The target is an acyl-CoA thioesterase from Actinomycetota, or possibly one domain of it.

Target sequence: MTTFVHRLRVRYSECDQQGVVFNGQYLFFYDVAFTELFRDRIGPYPEIVERGYDLVVAEARLRFVEGARFDEELDIEVPVEHLGTTSMIVRPVFRVGERLIADGEVRHVFVDPKTLTKTPMPDDFREALSR

The site is largely helical, with adjoining strands and loops, and it mixes hydrophobic side chains with charged ones. The binder is a nanobody of 118 residues.

Starting design: EVQLVESGGGLVQPGGSLTLSCAASGFTVSTAGMAWYRQAPGKKRELVAGVGFTGILVYMDSVKGRFTISRDNAKNSVYLQMNSLRAEDTAVYYCAAQLADSGGFQYWGQGTLVTVSS

The predicted pose of the binder on its target:
Amino acid sequence: MTTFVHRLRVRYSECDQQGVVFNGQYLFFYDVAFTELFRDRIGPYPEIVERGYDLVVAEARLRFVEGARFDEELDIEVPVEHLGTTSMIVRPVFRVGERLIADGEVRHVFVDPKTLTKTPMPDDFREALSR
Amino acid sequence: EVQLVESGGGLVQPGGSLTLSCAASGFTVSTAGMAWYRQAPGKKRELVAGVGFTGILVYMDSVKGRFTISRDNAKNSVYLQMNSLRAEDTAVYYCAAQLADSGGFQYWGQGTLVTVSS
């Protein structure tokens, strides 16, 4: 089993006046990487919603070590740490080459997209996300 | 066709409040990353606040506690509630959207001017 990694190049609009990525931007980077994990293992996020599933963030924490800069390639590791009945925990790690940029923990909860009430993770999602 | 139309800008006194609105068409806001950016004259455009695909909220440090981003899925709209406004908040404010399979915020509104002046 290999950890899913999403790579992106830091754009000018994502940086402050000093050319350093704005700290809150890492949550948007994570958000993209998370949906790309689903695309890789299950399918496009709109199709997941059509099947009657959505995810909401219950808790997110990020620790910032140093800022990524304009034009650097950022690798976002998206290791799934825990798969519960209705929840999953991801421990993202952000790197530029060998440099640790940030890491954290995000708890997602599966919900019915119409009612936003908790729903059990389907078995095929659990299998796909365990690989 | 994807469109984003901002409204609600205007002239306001320091310490005042203003609500910006962004009406979206051509996509559903609940399936997109949505953000407000601003650009003051002679300055680089900067992220102010955003809400990700999964509902993660993002605020620049200088607006935390003063600004609130929200989505209204029934009206397919995004709002920015701005309180305790300061002169440095003067800028053109842009609504932006990042669709699920795009490589960033690719869709932008025309902008709405907010002027904070005594």
């Amino acid at each position: 089993m290999t950890t899913f990694v999403h790579r992106l190049r830091v754009r000018y609009s994502e940086c402050d006046q000093q050319g350093v990525v704005f700290n809150g931007q890492y949550l948007f980077f994570y958000d993209v990487a998370f949906t790309e994990l689903f695309r890789d293992r299950i399918g496009p996020y709109p199709e997941i919603v059509e099947r009657g599933y959505d995810l909401v963030v219950a808790e997110a924490r990020l620790r910032f070590v140093e800022g990524a800069r304009f034009d650097e390639e950022l690798d976002i590791e998206v290791p799934v740490e825990h798969l519960g009945t209705t929840s999953m925990i991801v421990r993202p790690v952000f790197r530029v080459g060998e440099r640790l940029i940030a890491d954290g923990e995000v708890r997602h909860v599966f919900v019915d997209p119409k009612t936003l009430t908790k729903t059990p993770m389907p078995d095929d999602f659990r299998e796909a996300l365990s690989r | 066709e994807v469109q984003l139309v901002e409204s609600g800008g205007g002239l306001v006194q320091p310490g005042g409040s203003l609500t910006l609105s962004c009406a979206a068409s051509g996509f559903t806001v609940s399936t997109a990353g949505m953000a407000w950016y601003r650009q003051a004259p002679g300055k680089k455009r900067e992220l102010v606040a955003g809400v990700g695909f999964t509902g993660i909220l993002v605020y620049m440090d200088s607006v935390k506690g003063r600004f609130t981003i929200s989505r209204d899925n029934a009206k397919n709209s995004v709002y920015l509630q701005m309180n305790s406004l300061r002169a440095e908040d003067t800028a053109v404010y842009y609504c932006a959207a990042q669709l699920a399979d795009s490589g960033g915020f690719q869709y932008w509104g025309q902008g709405t001017l907010v002027t904070v002046s005594s």

Residues are numbered sequentially along each chain, not by an antibody scheme. Nothing here is measured: every structure and every effect on binding is a prediction.

At the start, binder L47, V58 and F105 gather around target F28. In CDR2, F53 and T54 hydrogen-bond to target D31, while I56 rests on target L27 and V57. Framework K44 bonds to the backbone of target Y12 and C15, and the backbone of CDR3 residue G103 to target R11. Every replacement is made in the binder, and each mutant is compared with the parent, the best design so far.

## Mutant 1: F53L

With F53L in CDR2, predicted affinity rises. The phenylalanine lies against target D31 and T35; leucine lies against T35 and Y45 and preserves the backbone hydrogen bond to D31. The smaller, branched side chain probably fits better beside the tyrosine ring. This mutant becomes the parent.

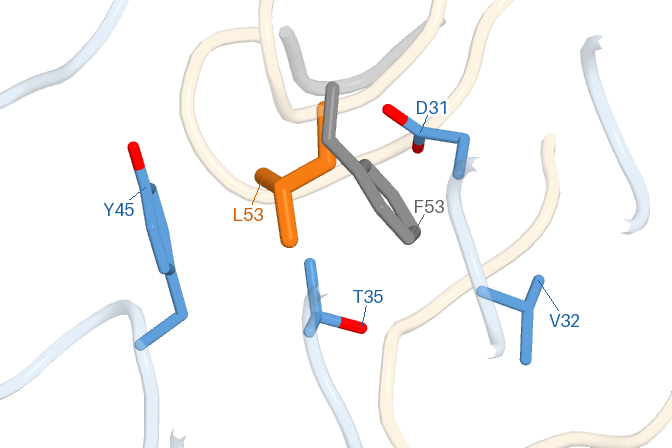
F53L beside target D31, V32, T35 and Y45, with the old side chain in gray, the new one in orange and target residues in blue. Here and below, any dashes link polar atoms that lie close in one sampled model; only those that persist from model to model count as bonds in the text.

## Mutant 2: F105T

The CDR3 replacement F105T is expected to reduce affinity. Phenylalanine contacts target F28, whereas threonine only grazes target R11. Binder L47 and V58 also lose touch with F28. New contacts with target S13, Q25 and R39 apparently do not make up for uncovering this aromatic ring.

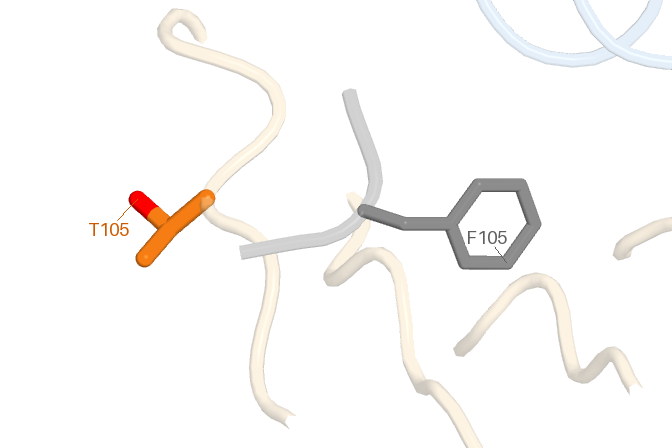
F105T, with the parent superimposed on the mutant's pose.

## Mutant 3: I56T

The modelled interface deteriorates sharply with I56T. In the parent, this CDR2 isoleucine nestles among target L27, Y30, D31 and V57; the mutant cannot be placed reliably on the target. Threonine retains the branching but is shorter and polar, which suggests that this patch needs hydrophobic bulk.

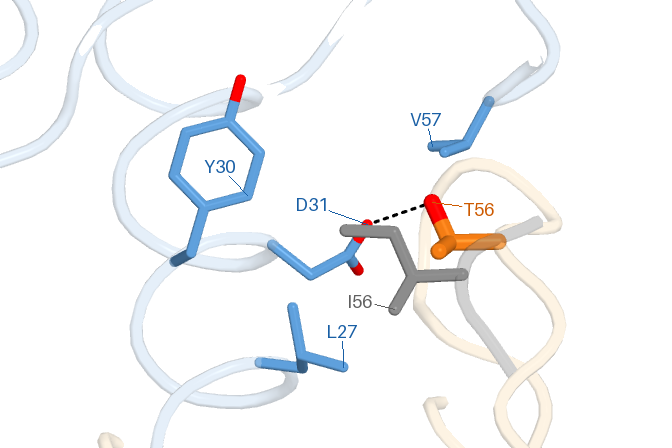
I56T with target L27, Y30, D31 and V57.

## Mutant 4: L53Q and I56P

When L53Q and I56P are combined in CDR2, predicted affinity falls steeply. The original side chains cover two patches, target T35 and Y45 for L53 and the surface around target L27 for I56, and the mutant has no dependable binding mode. Glutamine adds polarity and proline constrains the backbone, but their effects cannot be separated.

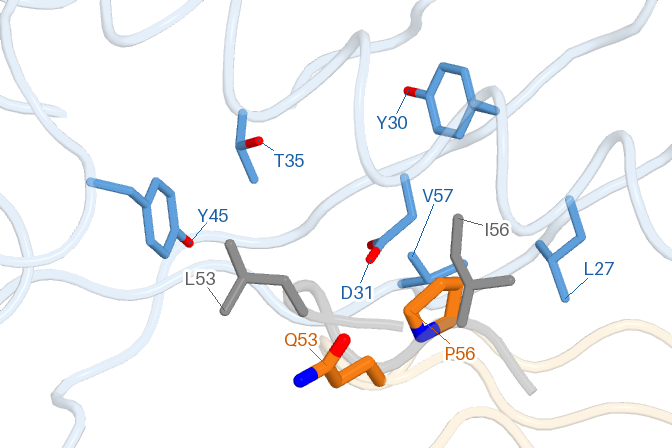
L53Q and I56P with target L27, Y30, D31, T35, Y45 and V57.

## Mutant 5: G52P and V58L

Together, G52P and V58L are expected to reduce affinity greatly. In the parent's CDR2, G52 skims target F28 and D31, and V58 sits against target G24, L27 and F28. No trustworthy complex emerges for the mutant. Both replacements add volume near F28, so crowding is plausible, as is distortion of the loop by proline.

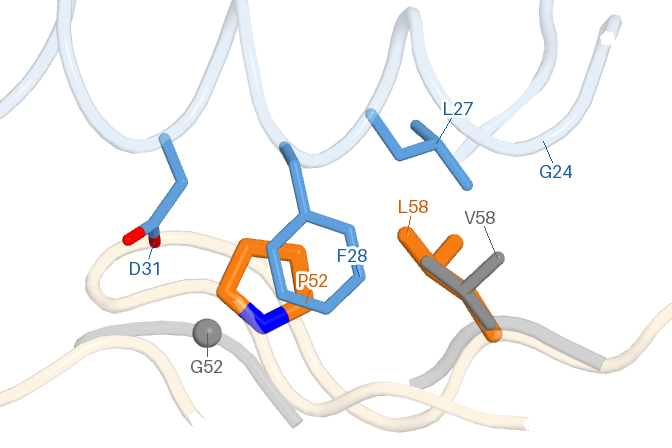
G52P and V58L, superimposed on the parent's pose, with target G24, L27, F28 and D31.

## Mutant 6: D101L and Q106D

The CDR3 pair D101L and Q106D leaves predicted affinity about the same. Position 101, previously without a stable partner, now touches target E36, and position 106 turns a marginal contact with target R11 into a salt bridge. The new contacts may be worth little, or one replacement may offset the other. Neither is carried forward from this mutant.

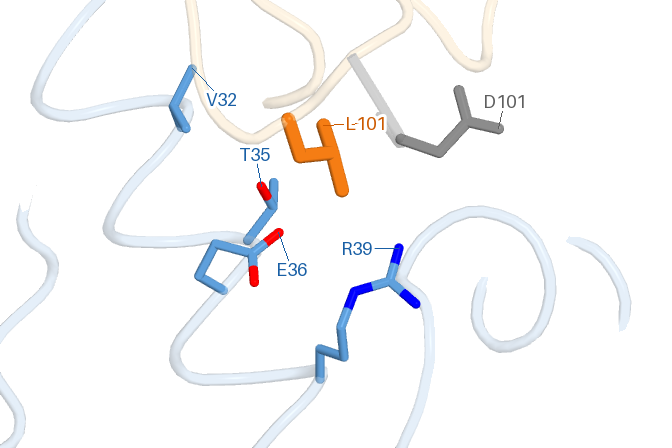
D101L near target V32, T35, E36 and R39, with the parent superimposed on the mutant's pose.

## Mutant 7: A35Y

Predicted affinity falls sharply with A35Y in CDR1. The alanine contacts target F28 directly, and with tyrosine the binder's placement becomes uncertain. A space that suits a methyl group probably cannot hold a phenol ring.

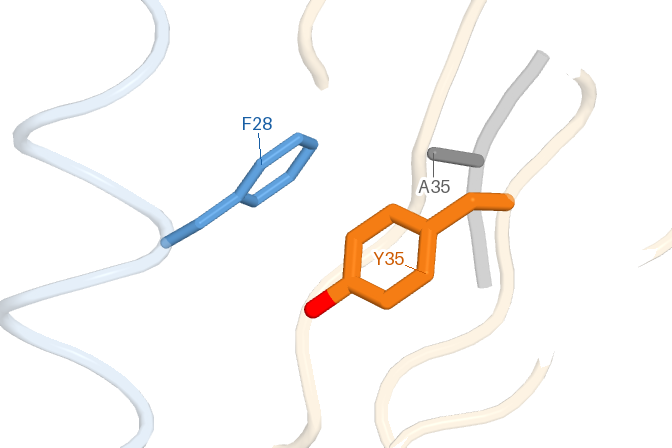
A35Y beside target F28.

## Mutant 8: I56R and G103Y

With I56R in CDR2 and G103Y in CDR3, the modelled interface deteriorates severely. The parent uses I56 against target L27, Y30, D31 and V57, and the G103 backbone to bond with target R11; the mutant finds no convincing orientation. A long, charged side chain on a mostly nonpolar patch is a likely liability, consistent with I56T, although the tyrosine may also contribute.

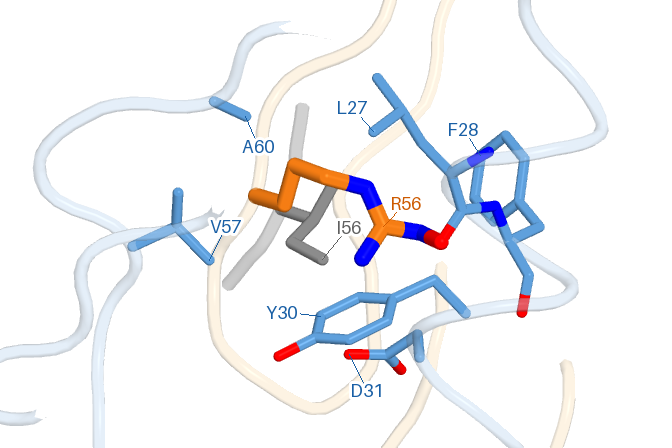
I56R with target L27, F28, Y30, D31, V57 and A60.

## Mutant 9: F105S

F105S is expected to reduce affinity. Serine gives up the contact with target F28 and finds no lasting substitute. Elsewhere, the CDR3 backbone gains hydrogen bonds to target R39, while binder K44 loses its bond to target Y12. Serine and threonine thus point to the same inference: a small polar group cannot stand in for the ring at position 105.

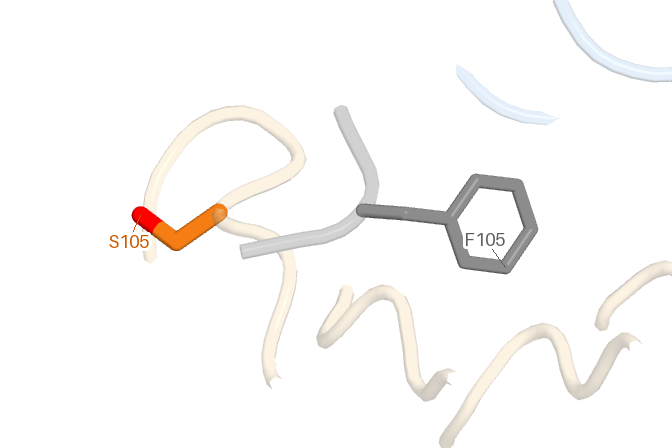
F105S, with the parent overlaid on the mutant's pose.

## Mutant 10: Q98G

Predicted affinity is essentially unchanged by Q98G in CDR3. Glutamine only brushes target F28 and V32, and glycine makes no persistent contact. The binder gains a backbone hydrogen bond from D101 to target H6 and loses the contact of K44 with target D16. The glutamine seems to contribute little, and the parent is retained.

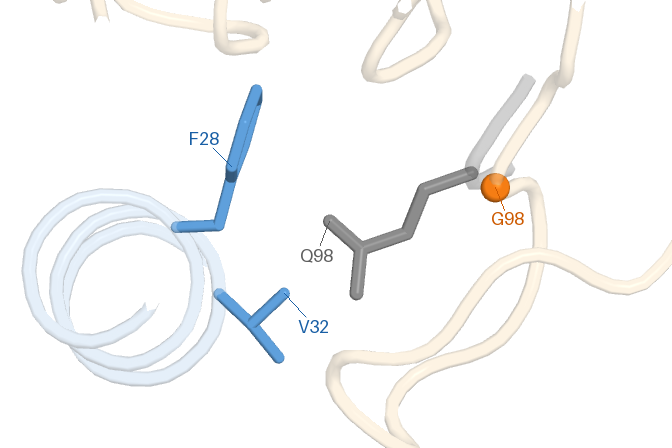
Q98G near target F28 and V32.

## Mutant 11: L57W

The modelled interface deteriorates with L57W in CDR2. Leucine scarcely reaches target L27, and tryptophan has no steady partner. The losses lie elsewhere: binder T31 leaves target P46, and binder K44 loses its bonds to the backbone of target Y12 and C15. The bulky ring may shift the binder indirectly, but the local contacts do not show how.

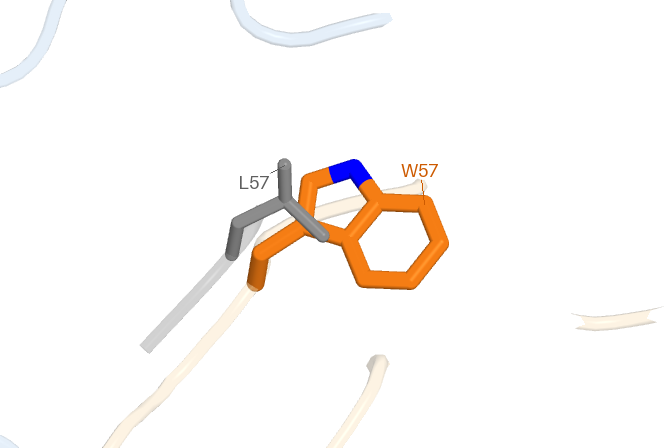
L57W, with no target residue near enough to be drawn.

## Mutant 12: Q98R

Q98R is expected to enhance affinity. Where glutamine makes only glancing contacts, arginine forms a salt bridge with target D31 and lies against target V32. Its length and positive charge appear well matched to an acid with a nonpolar neighbor. Since glycine here is neutral, the gain probably comes from what arginine adds, despite a lost contact between binder K44 and target D16. Q98R joins F53L in the parent.

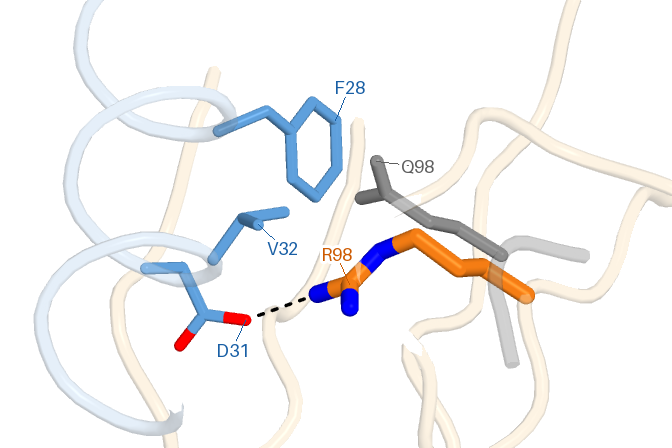
Q98R with target F28, D31 and V32.

## Mutant 13: G103T and Q106D

With G103T and Q106D in CDR3, predicted affinity rises substantially. In the current parent, G103 lightly touches target R11 and V32, and Q106 has no regular partner. Threonine now hydrogen-bonds to R11 and rests on V32, as suits a side chain with both a hydroxyl and a methyl group. Aspartate forms a salt bridge with R11, and the backbone of binder A100 gains a bond to target R39.

Q106D makes the same bridge in mutant 6 without net benefit, but with a different companion and parent, so the credit here belongs to the pair. Both replacements are carried forward.

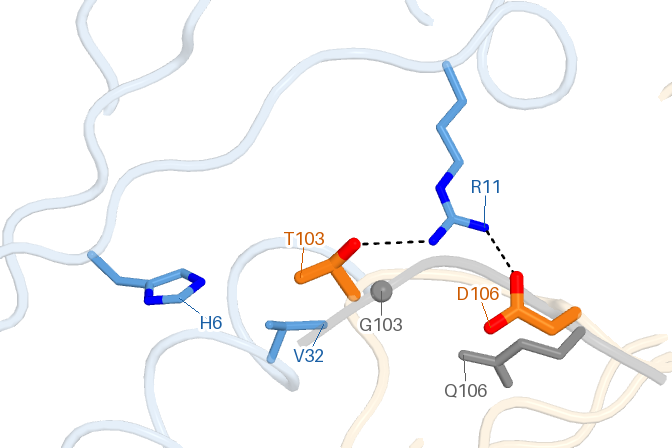
G103T and Q106D with target H6, R11 and V32.

## Mutant 14: D101I

Predicted affinity falls with D101I. Aspartate and isoleucine both make only marginal contact with target R39, so the contacts do not explain the result. The acid may offer longer-range attraction to the arginine, or simply suit this part of CDR3 better than a branched hydrophobic residue.

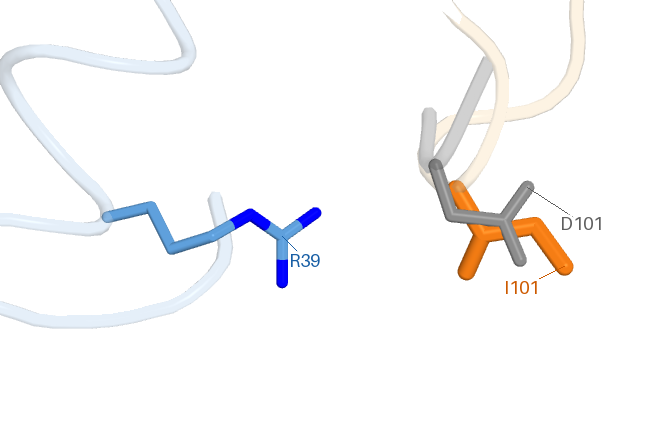
D101I near target R39.

## Mutant 15: R98Y and D106R

The combination of R98Y and D106R is expected to reduce affinity greatly. Tyrosine touches target F28 but abandons target D31 and V32, while arginine at 106 puts a positive charge near target R11. Both salt bridges disappear, along with contacts to target R39, Y45 and P46. Lost charge complementarity is the likely cause, though the share of each replacement is unknown.

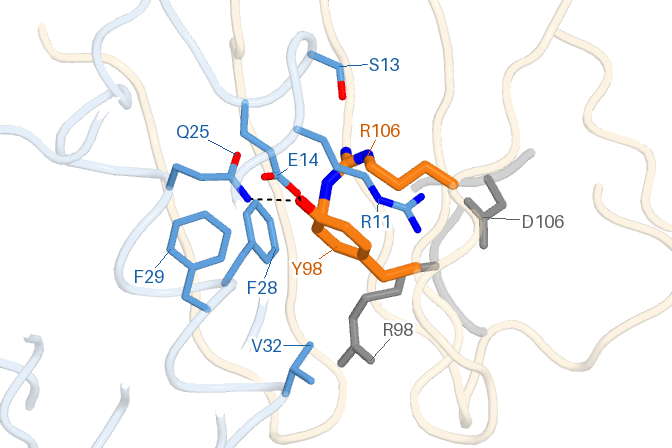
R98Y and D106R with target residues including R11, E14, F28 and V32.

## Mutant 16: G52S

G52S in CDR2 makes the modelled interface deteriorate sharply. Glycine hardly meets target F28 and D31, whereas serine presses on both and hydrogen-bonds to D31. However, binder A35 loses target F28, binder I56 loses target D31, and binder T31 loses target P46. Even a small side chain seems to act as a wedge here, gaining contacts at the expense of others.

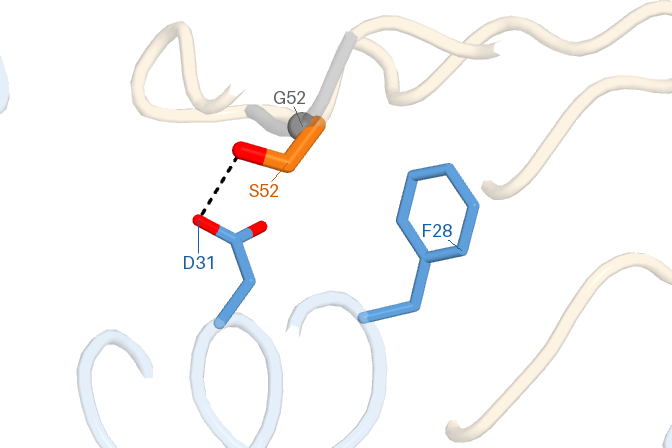
G52S beside target F28 and D31.

## Mutant 17: G52T

With G52T, predicted affinity falls, though less than with serine. Threonine replaces the light touch of glycine with packing against target L27, F28 and D31, and binder T54 gains a backbone bond to target V57. Again binder A35 and I56 lose their respective contacts with F28 and D31, and the bond from binder A100 to target R39 goes too. Because the larger threonine costs less than serine, size cannot be the whole explanation; the backbone freedom of glycine may also matter.

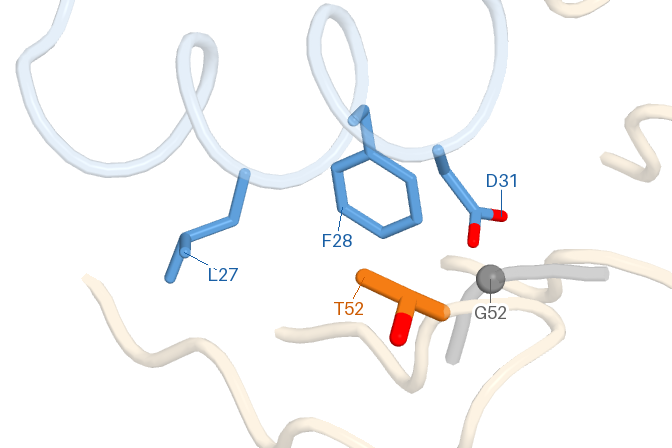
G52T beside target L27, F28 and D31.

## The resulting design

The best design overall is mutant 13, which carries F53L, Q98R, G103T and Q106D. Its predicted affinity is far above that of the starting design, and its interface is modelled with confidence.

Final sequence: EVQLVESGGGLVQPGGSLTLSCAASGFTVSTAGMAWYRQAPGKKRELVAGVGLTGILVYMDSVKGRFTISRDNAKNSVYLQMNSLRAEDTAVYYCAARLADSTGFDYWGQGTLVTVSS

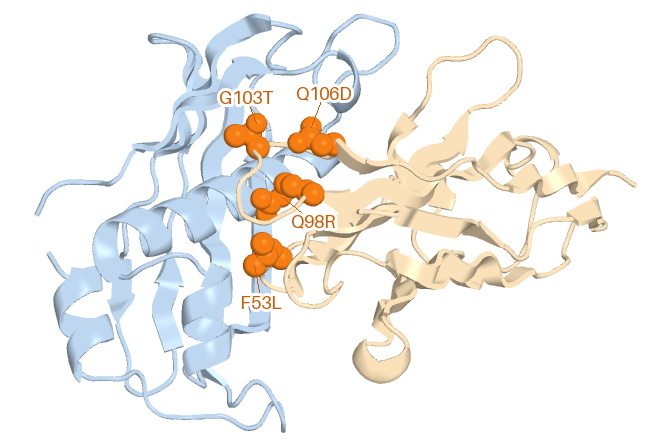
The final complex, with the target in pale blue, the binder in pale orange and the side chains that differ from the start as orange spheres.

## What the target wants from a binder

The predictions favor a closely fitted hydrophobic center. Target F28 is enclosed by binder A35, L47, V58 and F105, with a small residue preferred at 35 and phenylalanine preferred to small polar residues at 105. Binder I56 supplies nonpolar bulk to target L27, Y30 and V57, and leucine at binder position 53 suits target T35 and Y45.

Around this center, the favored design pairs the target's charges. Target D31 takes hydrogen bonds from binder positions 53 and 54 and a salt bridge from arginine at 98. Target R11 is met by threonine at 103 together with aspartate at 106. Binder K44 and A100 add outlying hydrogen bonds, though neither position is varied directly.

The predictions argue against any of the tested substitutes for binder G52, large rings at 35 or 57, polar or charged residues at 56, isoleucine at 101, and giving up both salt bridges. An extra contact is a poor trade when it displaces the packing around target F28 and D31.